Designing a minibinder against YncA

The site on the bacterial L-amino acid N-acyltransferase YncA posed a problem of mixed chemistry. Its helices offer a few small nonpolar patches, interspersed with arginines, a glutamate and neutral polar groups. A binder has to cover the nonpolar surface while leaving the nearby charges either paired or in water. All structures and outcomes described here were computed, and none was measured in an experiment.

Target sequence: MIRKATERDIARIVEIRNSVTENRLSDPGKITLDELRWFIANPGIFVWEQQGDVQGFCAGDPRNGNLWALFVDDAFAKRGIGTALLARACSVLEDAGHDRIWLTTDPKTRAERLYRQAGWELIGEKDDELLFELKLPGGST

Starting minibinder, 78 residues: GFSPEEVAEKLLERAYEGKRRGELRKARPEMIRYLREEKGVDPETAREIVSLALAIAQSNDEELAREFWRALEEAARQ

Predicted structure:
């Protein structure tokens, strides 16, 4: 189940971020506690929770349309959690007014196929990462 | 109710042991049970404190250490 994170979730979010090796679908690099607090309020970090256990999280940056973070705990990989969190992050960015959103990802991961299957388009490279773009519904149609 | 210093030492020792042995997933429920059952800490607070200890063991981040001590001292006042 996806819910909005509170400050009580920050510790688990950091634990997941520090432990994940395979399911770093979008990674802003080093994450500070102040950044997490900002995103919780602007407009939210979303977590996948089951039986009191947070198993993944995502956040979109409303300022620039970036899918800022998407992480799933390695123990819960391949259960559709990443797909669900990706959809929520896209909805967040759409609600913030963006009709085009973007992310970068490591070219040596399985994430490329996941993003293509989710409708993202590879539009280039940036700093040795793949740059993907997604056009959101209600854009210039 | 409890000494934050004694509890912190036990939690961090278990977290670093779990990291060395690749058993962090096994350590997590043990540490939560210790806080809940032996120290009377509520479930949400216990999970928060344990997540901080595990995150510290994985990164040695000073900011996380400050948050760990704050949460533990608050729990001890209950």
């Amino acid at each position: 189940m996806i819910r909005k994170a509170t400050e009580r979730d920050i510790a688990r979010i950091v634990e997941i971020r520090n432990s994940v090796t395979e399911n770093r679908l979008s990674d802003p690099g080093k994450i500070t506690l102040d950044e997490l607090r900002w995103f919780i309020a602007n407009p939210g970090i979303f977590v996948w929770e089951q039986q009191g256990d947070v198993q993944g999280f995502c956040a979109g940056d409303p300022r620039n349309g970036n899918l800022w973070a998407l992480f799933v705990d390695d123990a819960f990989a391949k259960r559709g959690i990443g797909t669900a969190l990706l959809a929520r992050a896209c909805s967040v960015l759409e609600d913030a007014g963006h009709d085009r959103i973007w992310l970068t990802t490591d070219p040596k991961t399985r994430a490329e196929r996941l993003y293509r299957q989710a409708g993202w388009e590879l539009i280039g490279e940036k700093d040795d990462e793949l740059l993907f773009e997604l056009k959101l519904p209600g854009g210039s149609t | 109710g409890f000494s934050p210093e004694e509890v912190a030492e036990k939690l961090l020792e278990r977290a670093y042991e779990g990291k060395r042995r690749g058993e962090l997933r096994k350590a997590r429920p043990e540490m939560i049970r210790y806080l809940r059952e032996e120290k009377g800490v509520d479930p949400e607070t216990a999970r928060e404190i344990v997540s901080l200890a595990l995150a510290i063991a994985q990164s040695n981040d000073e900011e996380l250490a400050r948050e760990f001590w704050r949460a533990l001292e608050e729990a001890a006042r209950q």

In the starting model, the binder's third helix lay along the target helix bearing Arg8, Ala11, Val14, Glu15 and Asn18. The binder's fourth helix reached target Leu33 and Arg37, and its second helix approached target Arg12, Glu15 and Ala75. Each variant made one edit to the best design so far and was compared with it.

Variant 1. Changing binder serine 59 to valine had a negative predicted effect, and the edit was dropped. Ser59, in the third helix, had only grazed target Asn18, and with valine no reliable binding pose emerged. So light a contact does not explain the loss, although a branched, nonpolar side chain may be awkward beside this polar part of the target.

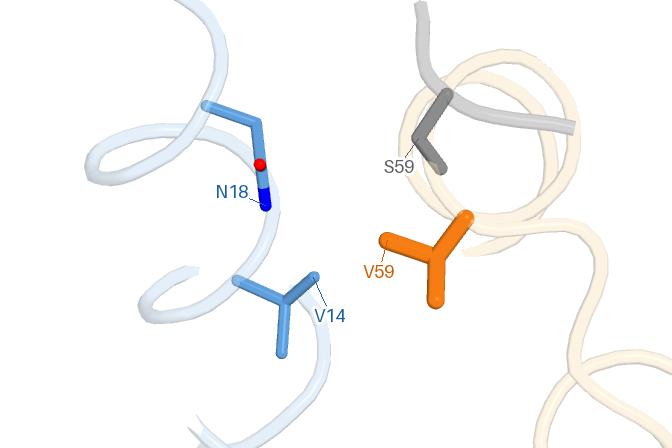
Serine 59 to valine near target Val14 and Asn18, with the old side chain in gray, the new one in orange and target residues in blue, as in all the close-ups. Each close-up shows one of several predicted models, with close polar atoms joined by dashes; some don't hold up in repeat predictions, and the text doesn't count them.

Variant 2. With binder glutamate 48 to tyrosine, the modelled interface improved, and the edit was carried forward. Glu48, in the third helix, had formed a salt bridge with target Arg8, whereas the tyrosine packed against that arginine. An aromatic ring can cover an arginine's broad surface, which may be worth more than an exposed ion pair. Other contacts shifted too: binder Arg28 gained a salt bridge to target Asp53, while binder Glu44 and Thr45 lost their hydrogen bonds to Arg8. The gain may therefore partly reflect a resettling of the interface.

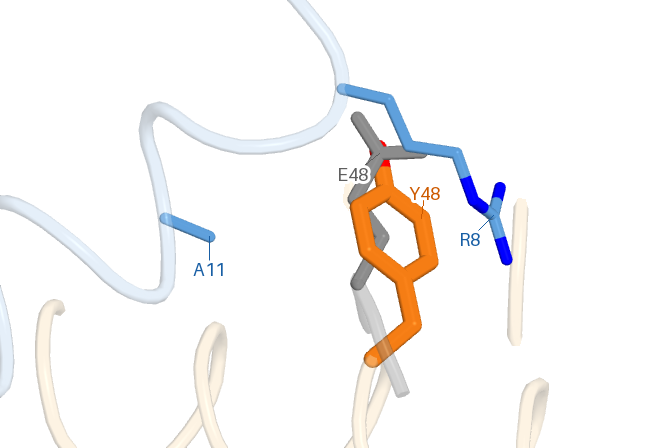
Glutamate 48 to tyrosine, with target Arg8 and Ala11.

Variant 3. The modelled interface deteriorated sharply when binder glutamate 63 was changed to isoleucine, so the edit was not kept. Glu63, in the fourth helix, had rested against target Leu33 and formed a salt bridge with target Arg37. The variant could not be placed on the target with confidence. Isoleucine might seem a natural neighbour for leucine, but it offers nothing to the charge next door.

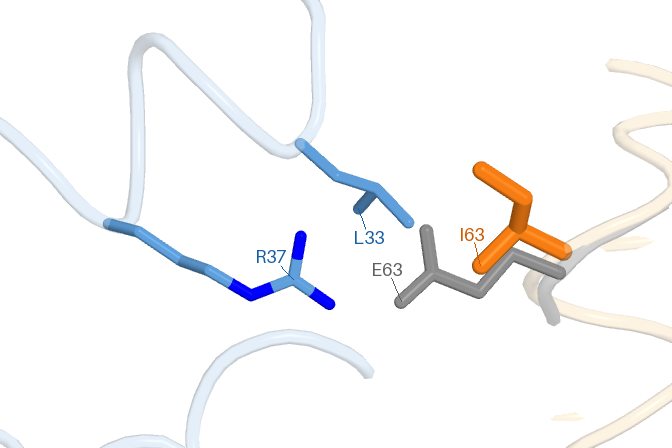
Glutamate 63 to isoleucine, with target Leu33 and Arg37.

Variant 4. For binder glutamate 63 to arginine, the predicted effect was negative, and glutamate stayed. The arginine preserved the packing on target Leu33 and found a salt bridge with target Asp34, but it also put a positive charge close to target Arg37. Its length and new partner probably cushioned the loss relative to isoleucine, without making up for turning an attraction into a repulsion.

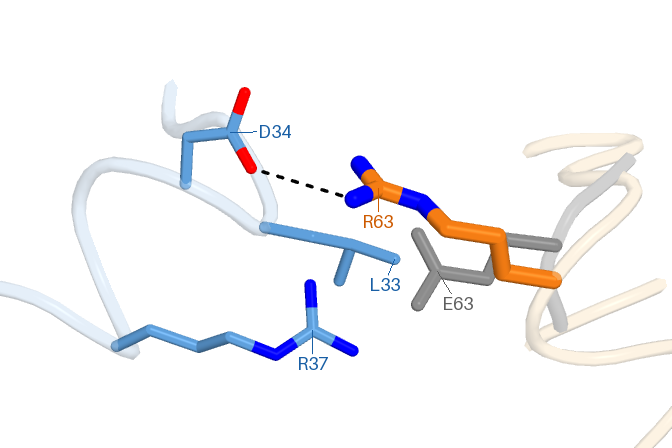
Glutamate 63 to arginine, with target Leu33, Asp34 and Arg37.

Variant 5. Binder aspartate 61 to asparagine had a positive predicted effect and joined Tyr48 in the best design so far. Asp61, in the loop between the third and fourth helices, had packed against target Leu33, which the asparagine only brushed. No contact was gained, and the binder's Arg25 and Arg28 each lost a packing contact, so the contacts do not account for the result. One possibility is that a neutral amide is easier to hold beside a leucine than a charged carboxylate of similar shape.

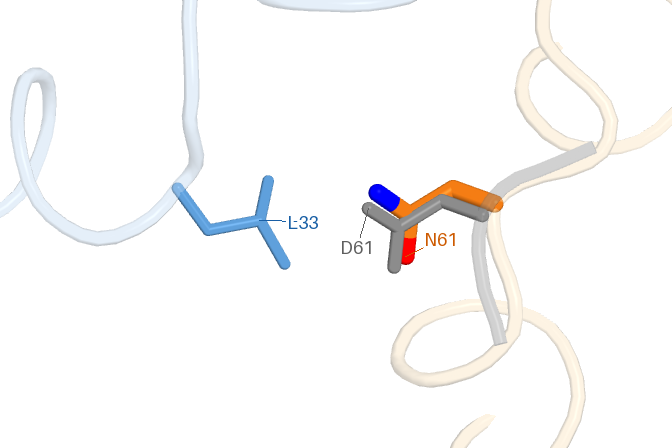
Aspartate 61 to asparagine, with target Leu33.

Variant 6. The edit of binder arginine 25 to serine improved the modelled interface and was retained. Arg25, in the second helix, had leaned on Ala75 in a target loop, whereas the serine made only a glancing contact with target Asp73. The arginine had no salt bridge there, so removing a long, flexible, charged side chain may have cost little. The contacts themselves give no clear reason for a gain.

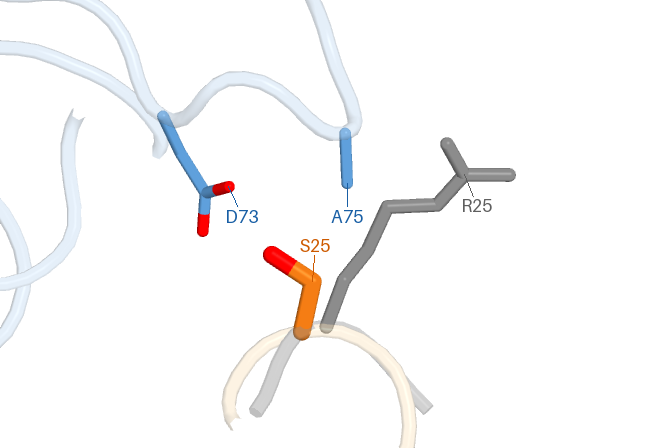
Arginine 25 to serine, with target Asp73 and Ala75.

Variant 7. When binder arginine 47 was changed to methionine, the predicted effect was negative, and the edit was set aside. Arg47, in the third helix, had packed against target Gly52 and Asp53 and donated a hydrogen bond to the Gly52 backbone. Methionine kept both packing contacts but could not supply that bond, which probably helped fix this edge of the interface. Farther along the helix, binder Gln58 also lost its hydrogen bond to the backbone of target Asn18.

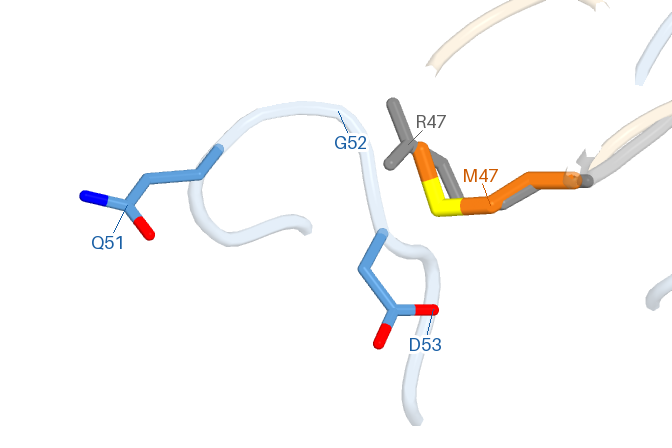
Arginine 47 to methionine, with target Gln51, Gly52 and Asp53.

Variant 8. Binder alanine 55 to glutamate had a strongly negative predicted effect and was discarded. Ala55 sat in the middle of the third helix, against target Val14, and the glutamate variant had no dependable pose. A larger, charged side chain would probably crowd this close nonpolar contact and bring its carboxylate near target Glu15.

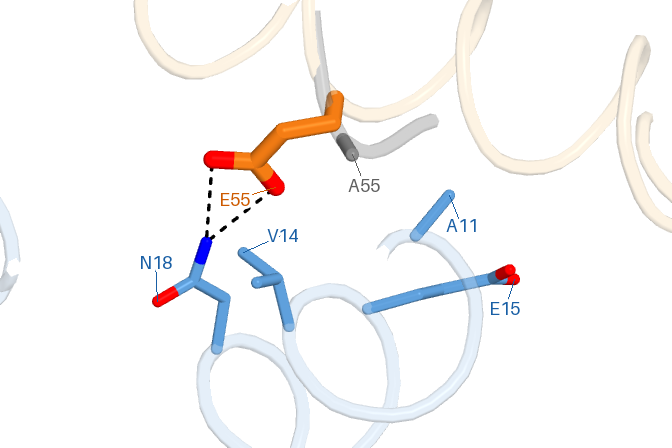
Alanine 55 to glutamate, with target Ala11, Val14, Glu15 and Asn18.

Variant 9. Changing binder arginine 28 to valine made the modelled interface deteriorate greatly, so arginine remained. From the second helix, Arg28 had formed salt bridges with target Glu15 and Asp53 while lying against target Arg12, despite their like charges. In the variant the binder adopted a different pose, with Val28 against target Ala87 and Ser91. The paired salt bridges thus seem to help specify where the binder sits.

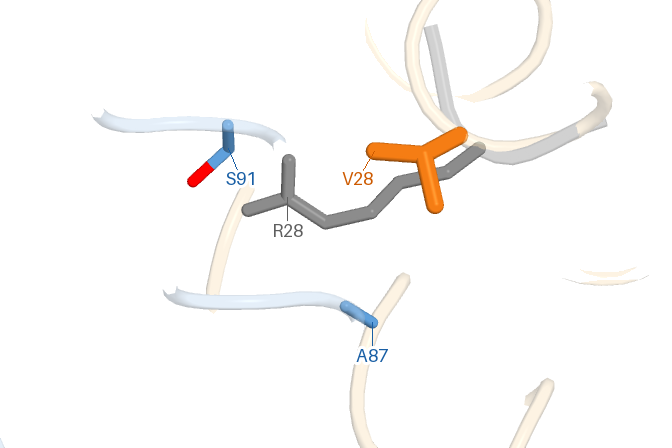
Arginine 28 to valine, with target Ala87 and Ser91 and the earlier binder superimposed on the variant's pose.

Variant 10. The predicted effect of binder glutamate 63 to aspartate was strongly negative, and the edit was not adopted. Aspartate still packed against target Leu33, but the salt bridge with target Arg37 was gone. It carries the same charge on a side chain one methylene shorter, which suggests that reach matters here along with charge.

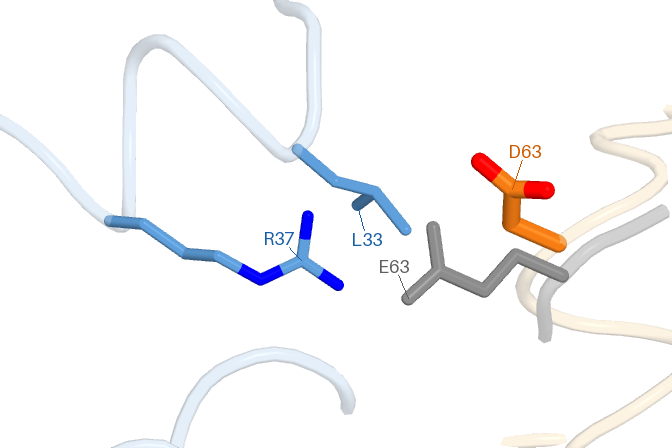
Glutamate 63 to aspartate, with target Leu33 and Arg37.

Variant 11. With binder serine 51 to tyrosine, the modelled interface deteriorated severely, and serine was kept. Ser51, in the third helix, had fitted against target Ala11 and Arg12 and formed a hydrogen bond with target Glu15. The prediction found no convincing placement for the variant. Tyrosine also has a hydroxyl, but carries it at the far end of a ring that is probably too large for this space.

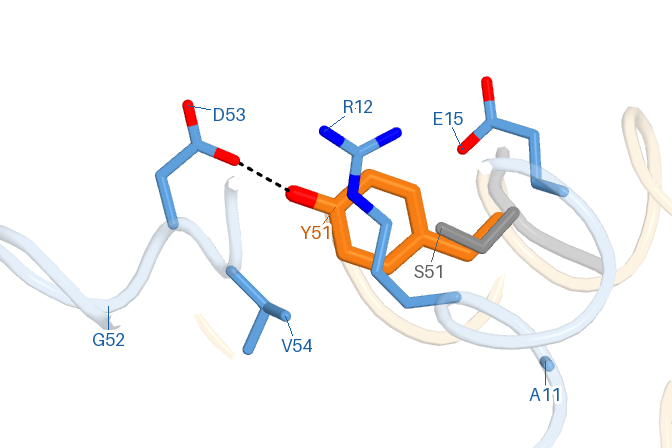
Serine 51 to tyrosine, with target Ala11, Arg12, Glu15, Gly52, Asp53 and Val54.

Variant 12. Binder arginine 47 to glutamine was rejected after a large negative predicted effect. Glutamine still touched target Asp53 but lost both the packing and the backbone hydrogen bond at target Gly52, and binder Gln58 again lost its bond to target Asn18. Although glutamine can donate hydrogen bonds, it apparently lacked the reach. Its smaller contact surface may explain why it fared worse than methionine.

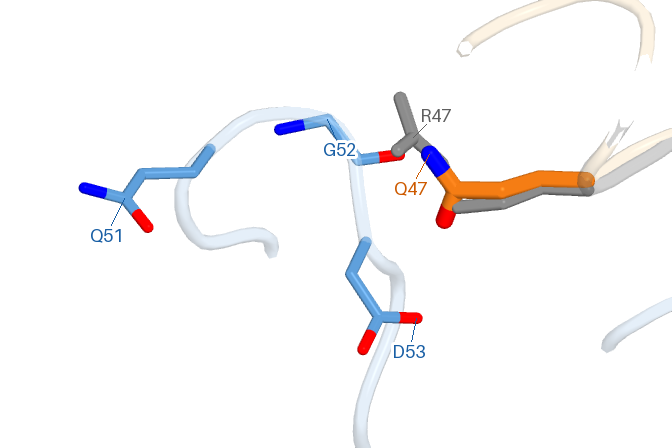
Arginine 47 to glutamine, with target Gln51, Gly52 and Asp53.

Variant 13. A steep deterioration of the modelled interface followed the edit of binder arginine 47 to alanine, which was likewise dropped. Alanine made no consistent contact with the target, and binder Gln58 moved its hydrogen bond from the backbone of target Asn18 to that of Ser19. Together, the three replacements suggest that Arg47 contributed both a long packing surface and a donor at its tip.

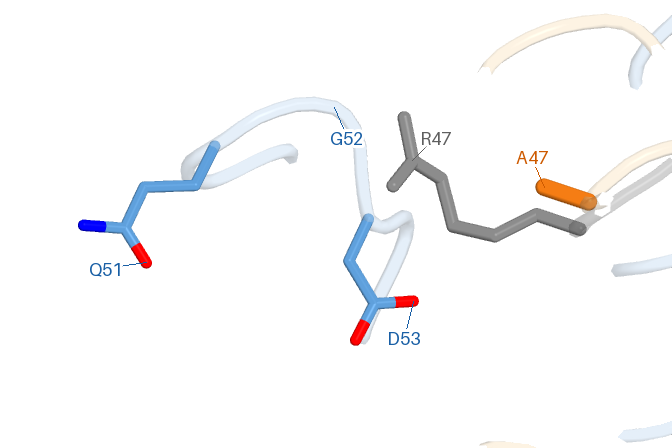
Arginine 47 to alanine, with target Gln51, Gly52 and Asp53.

Variant 14. Binder glutamate 63 to phenylalanine had a heavily negative predicted effect and was not carried forward. In place of the glutamate's contacts with target Leu33 and Arg37, there was no trustworthy pose at all. An aromatic ring had helped beside target Arg8, but that did not transfer to Arg37. Both nonpolar replacements at this position lost the pose, which points to a need for a long, charged side chain.

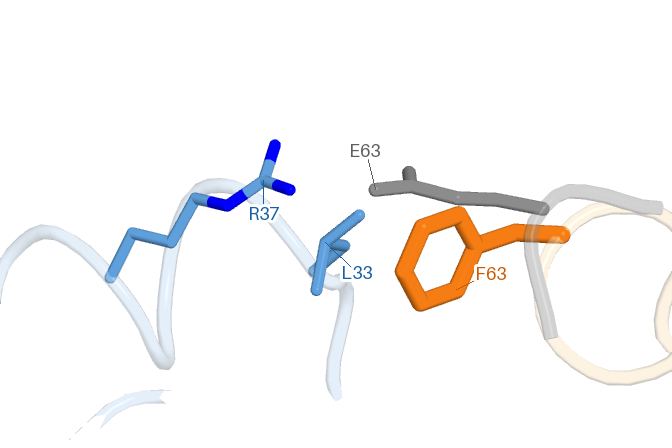
Glutamate 63 to phenylalanine, with target Leu33 and Arg37.

Variant 15. For binder serine 51 to threonine, the modelled interface deteriorated drastically, and serine again stayed. Threonine retains a hydroxyl that could in principle bond to target Glu15, yet the binder's placement became uncertain. Taken with the tyrosine result, this suggests that the fit against target Ala11 and Arg12 is too tight even for an extra methyl group. Threonine's branching may also suit the helix less well.

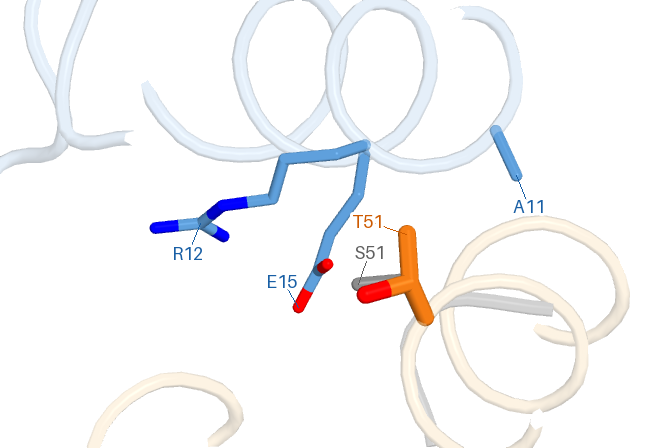
Serine 51 to threonine, with target Ala11, Arg12 and Glu15.

Variant 16. The predicted effect was strongly negative for binder arginine 28 to phenylalanine, and the edit was abandoned. A ring could conceivably lie against target Arg12 without charge repulsion, but it cannot pair with target Glu15 and Asp53, and the variant had no well-defined pose. Since neither a small nor a large nonpolar residue served here, the positive charge was probably what mattered.

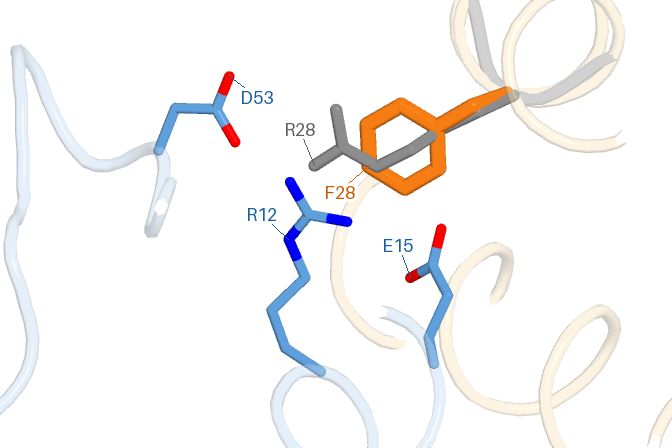
Arginine 28 to phenylalanine, with target Arg12, Glu15 and Asp53 and the variant superimposed on the earlier design's pose.

Variant 17. Changing binder glutamine 58 to leucine improved the modelled interface, and the edit was kept. Gln58, in the third helix, had packed against target Asn18 and formed a hydrogen bond with its backbone. Leucine gave up that bond but lay across target Glu15, Asn18 and Ser19, while binder Leu64 gained a contact with target Val14. Polar residues have carbon surfaces too, and covering more of them apparently outweighed one hydrogen bond.

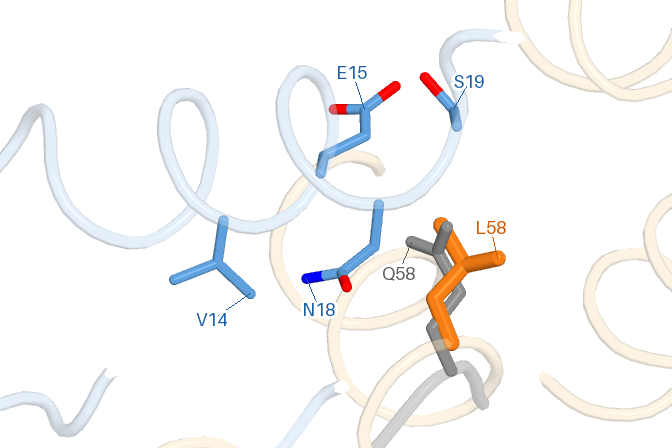
Glutamine 58 to leucine, with target Val14, Glu15, Asn18 and Ser19.

The best design overall carried four edits: arginine 25 to serine, glutamate 48 to tyrosine, glutamine 58 to leucine and aspartate 61 to asparagine. Its modelled interface was much improved over the start and was predicted with confidence.

Final sequence: GFSPEEVAEKLLERAYEGKRRGELSKARPEMIRYLREEKGVDPETARYIVSLALAIALSNNEELAREFWRALEEAARQ

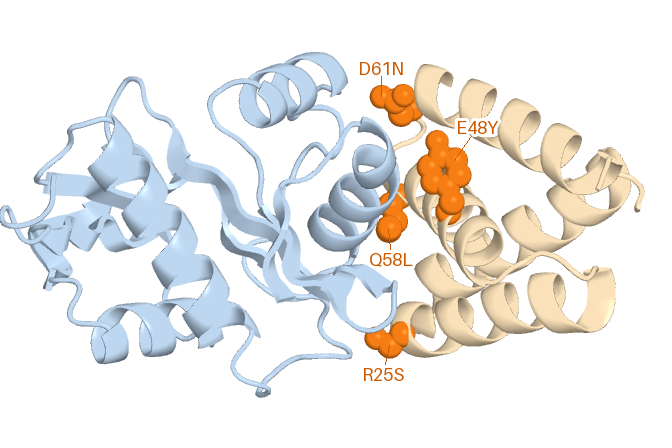
The final complex, with the target in pale blue, the binder in pale orange and the side chains that differ from the start as orange spheres.

For this target, the predictions favor a helix with small residues at its closest approach: binder Ser51 bonding to target Glu15, and binder Ala55 against target Val14. Larger side chains were favored on either side, with binder Tyr48 on target Arg8 and binder Leu58 across target Glu15, Asn18 and Ser19. The binder's leucines 24, 52, 54 and 64 added packing, though none was varied. At the margins, neutral polar residues were preferred to the original charges at binder positions 25 and 61.

The predictions also favor three long, charged binder side chains: Arg28 between target Glu15 and Asp53, Arg47 reaching the target's Gly52 backbone, and Glu63 spanning target Leu33 and Arg37. They argue against shortening these or making them nonpolar, and against reversing the charge at 63. Other things to avoid are added bulk at binder position 51, a large acidic residue at 55 and valine at 59.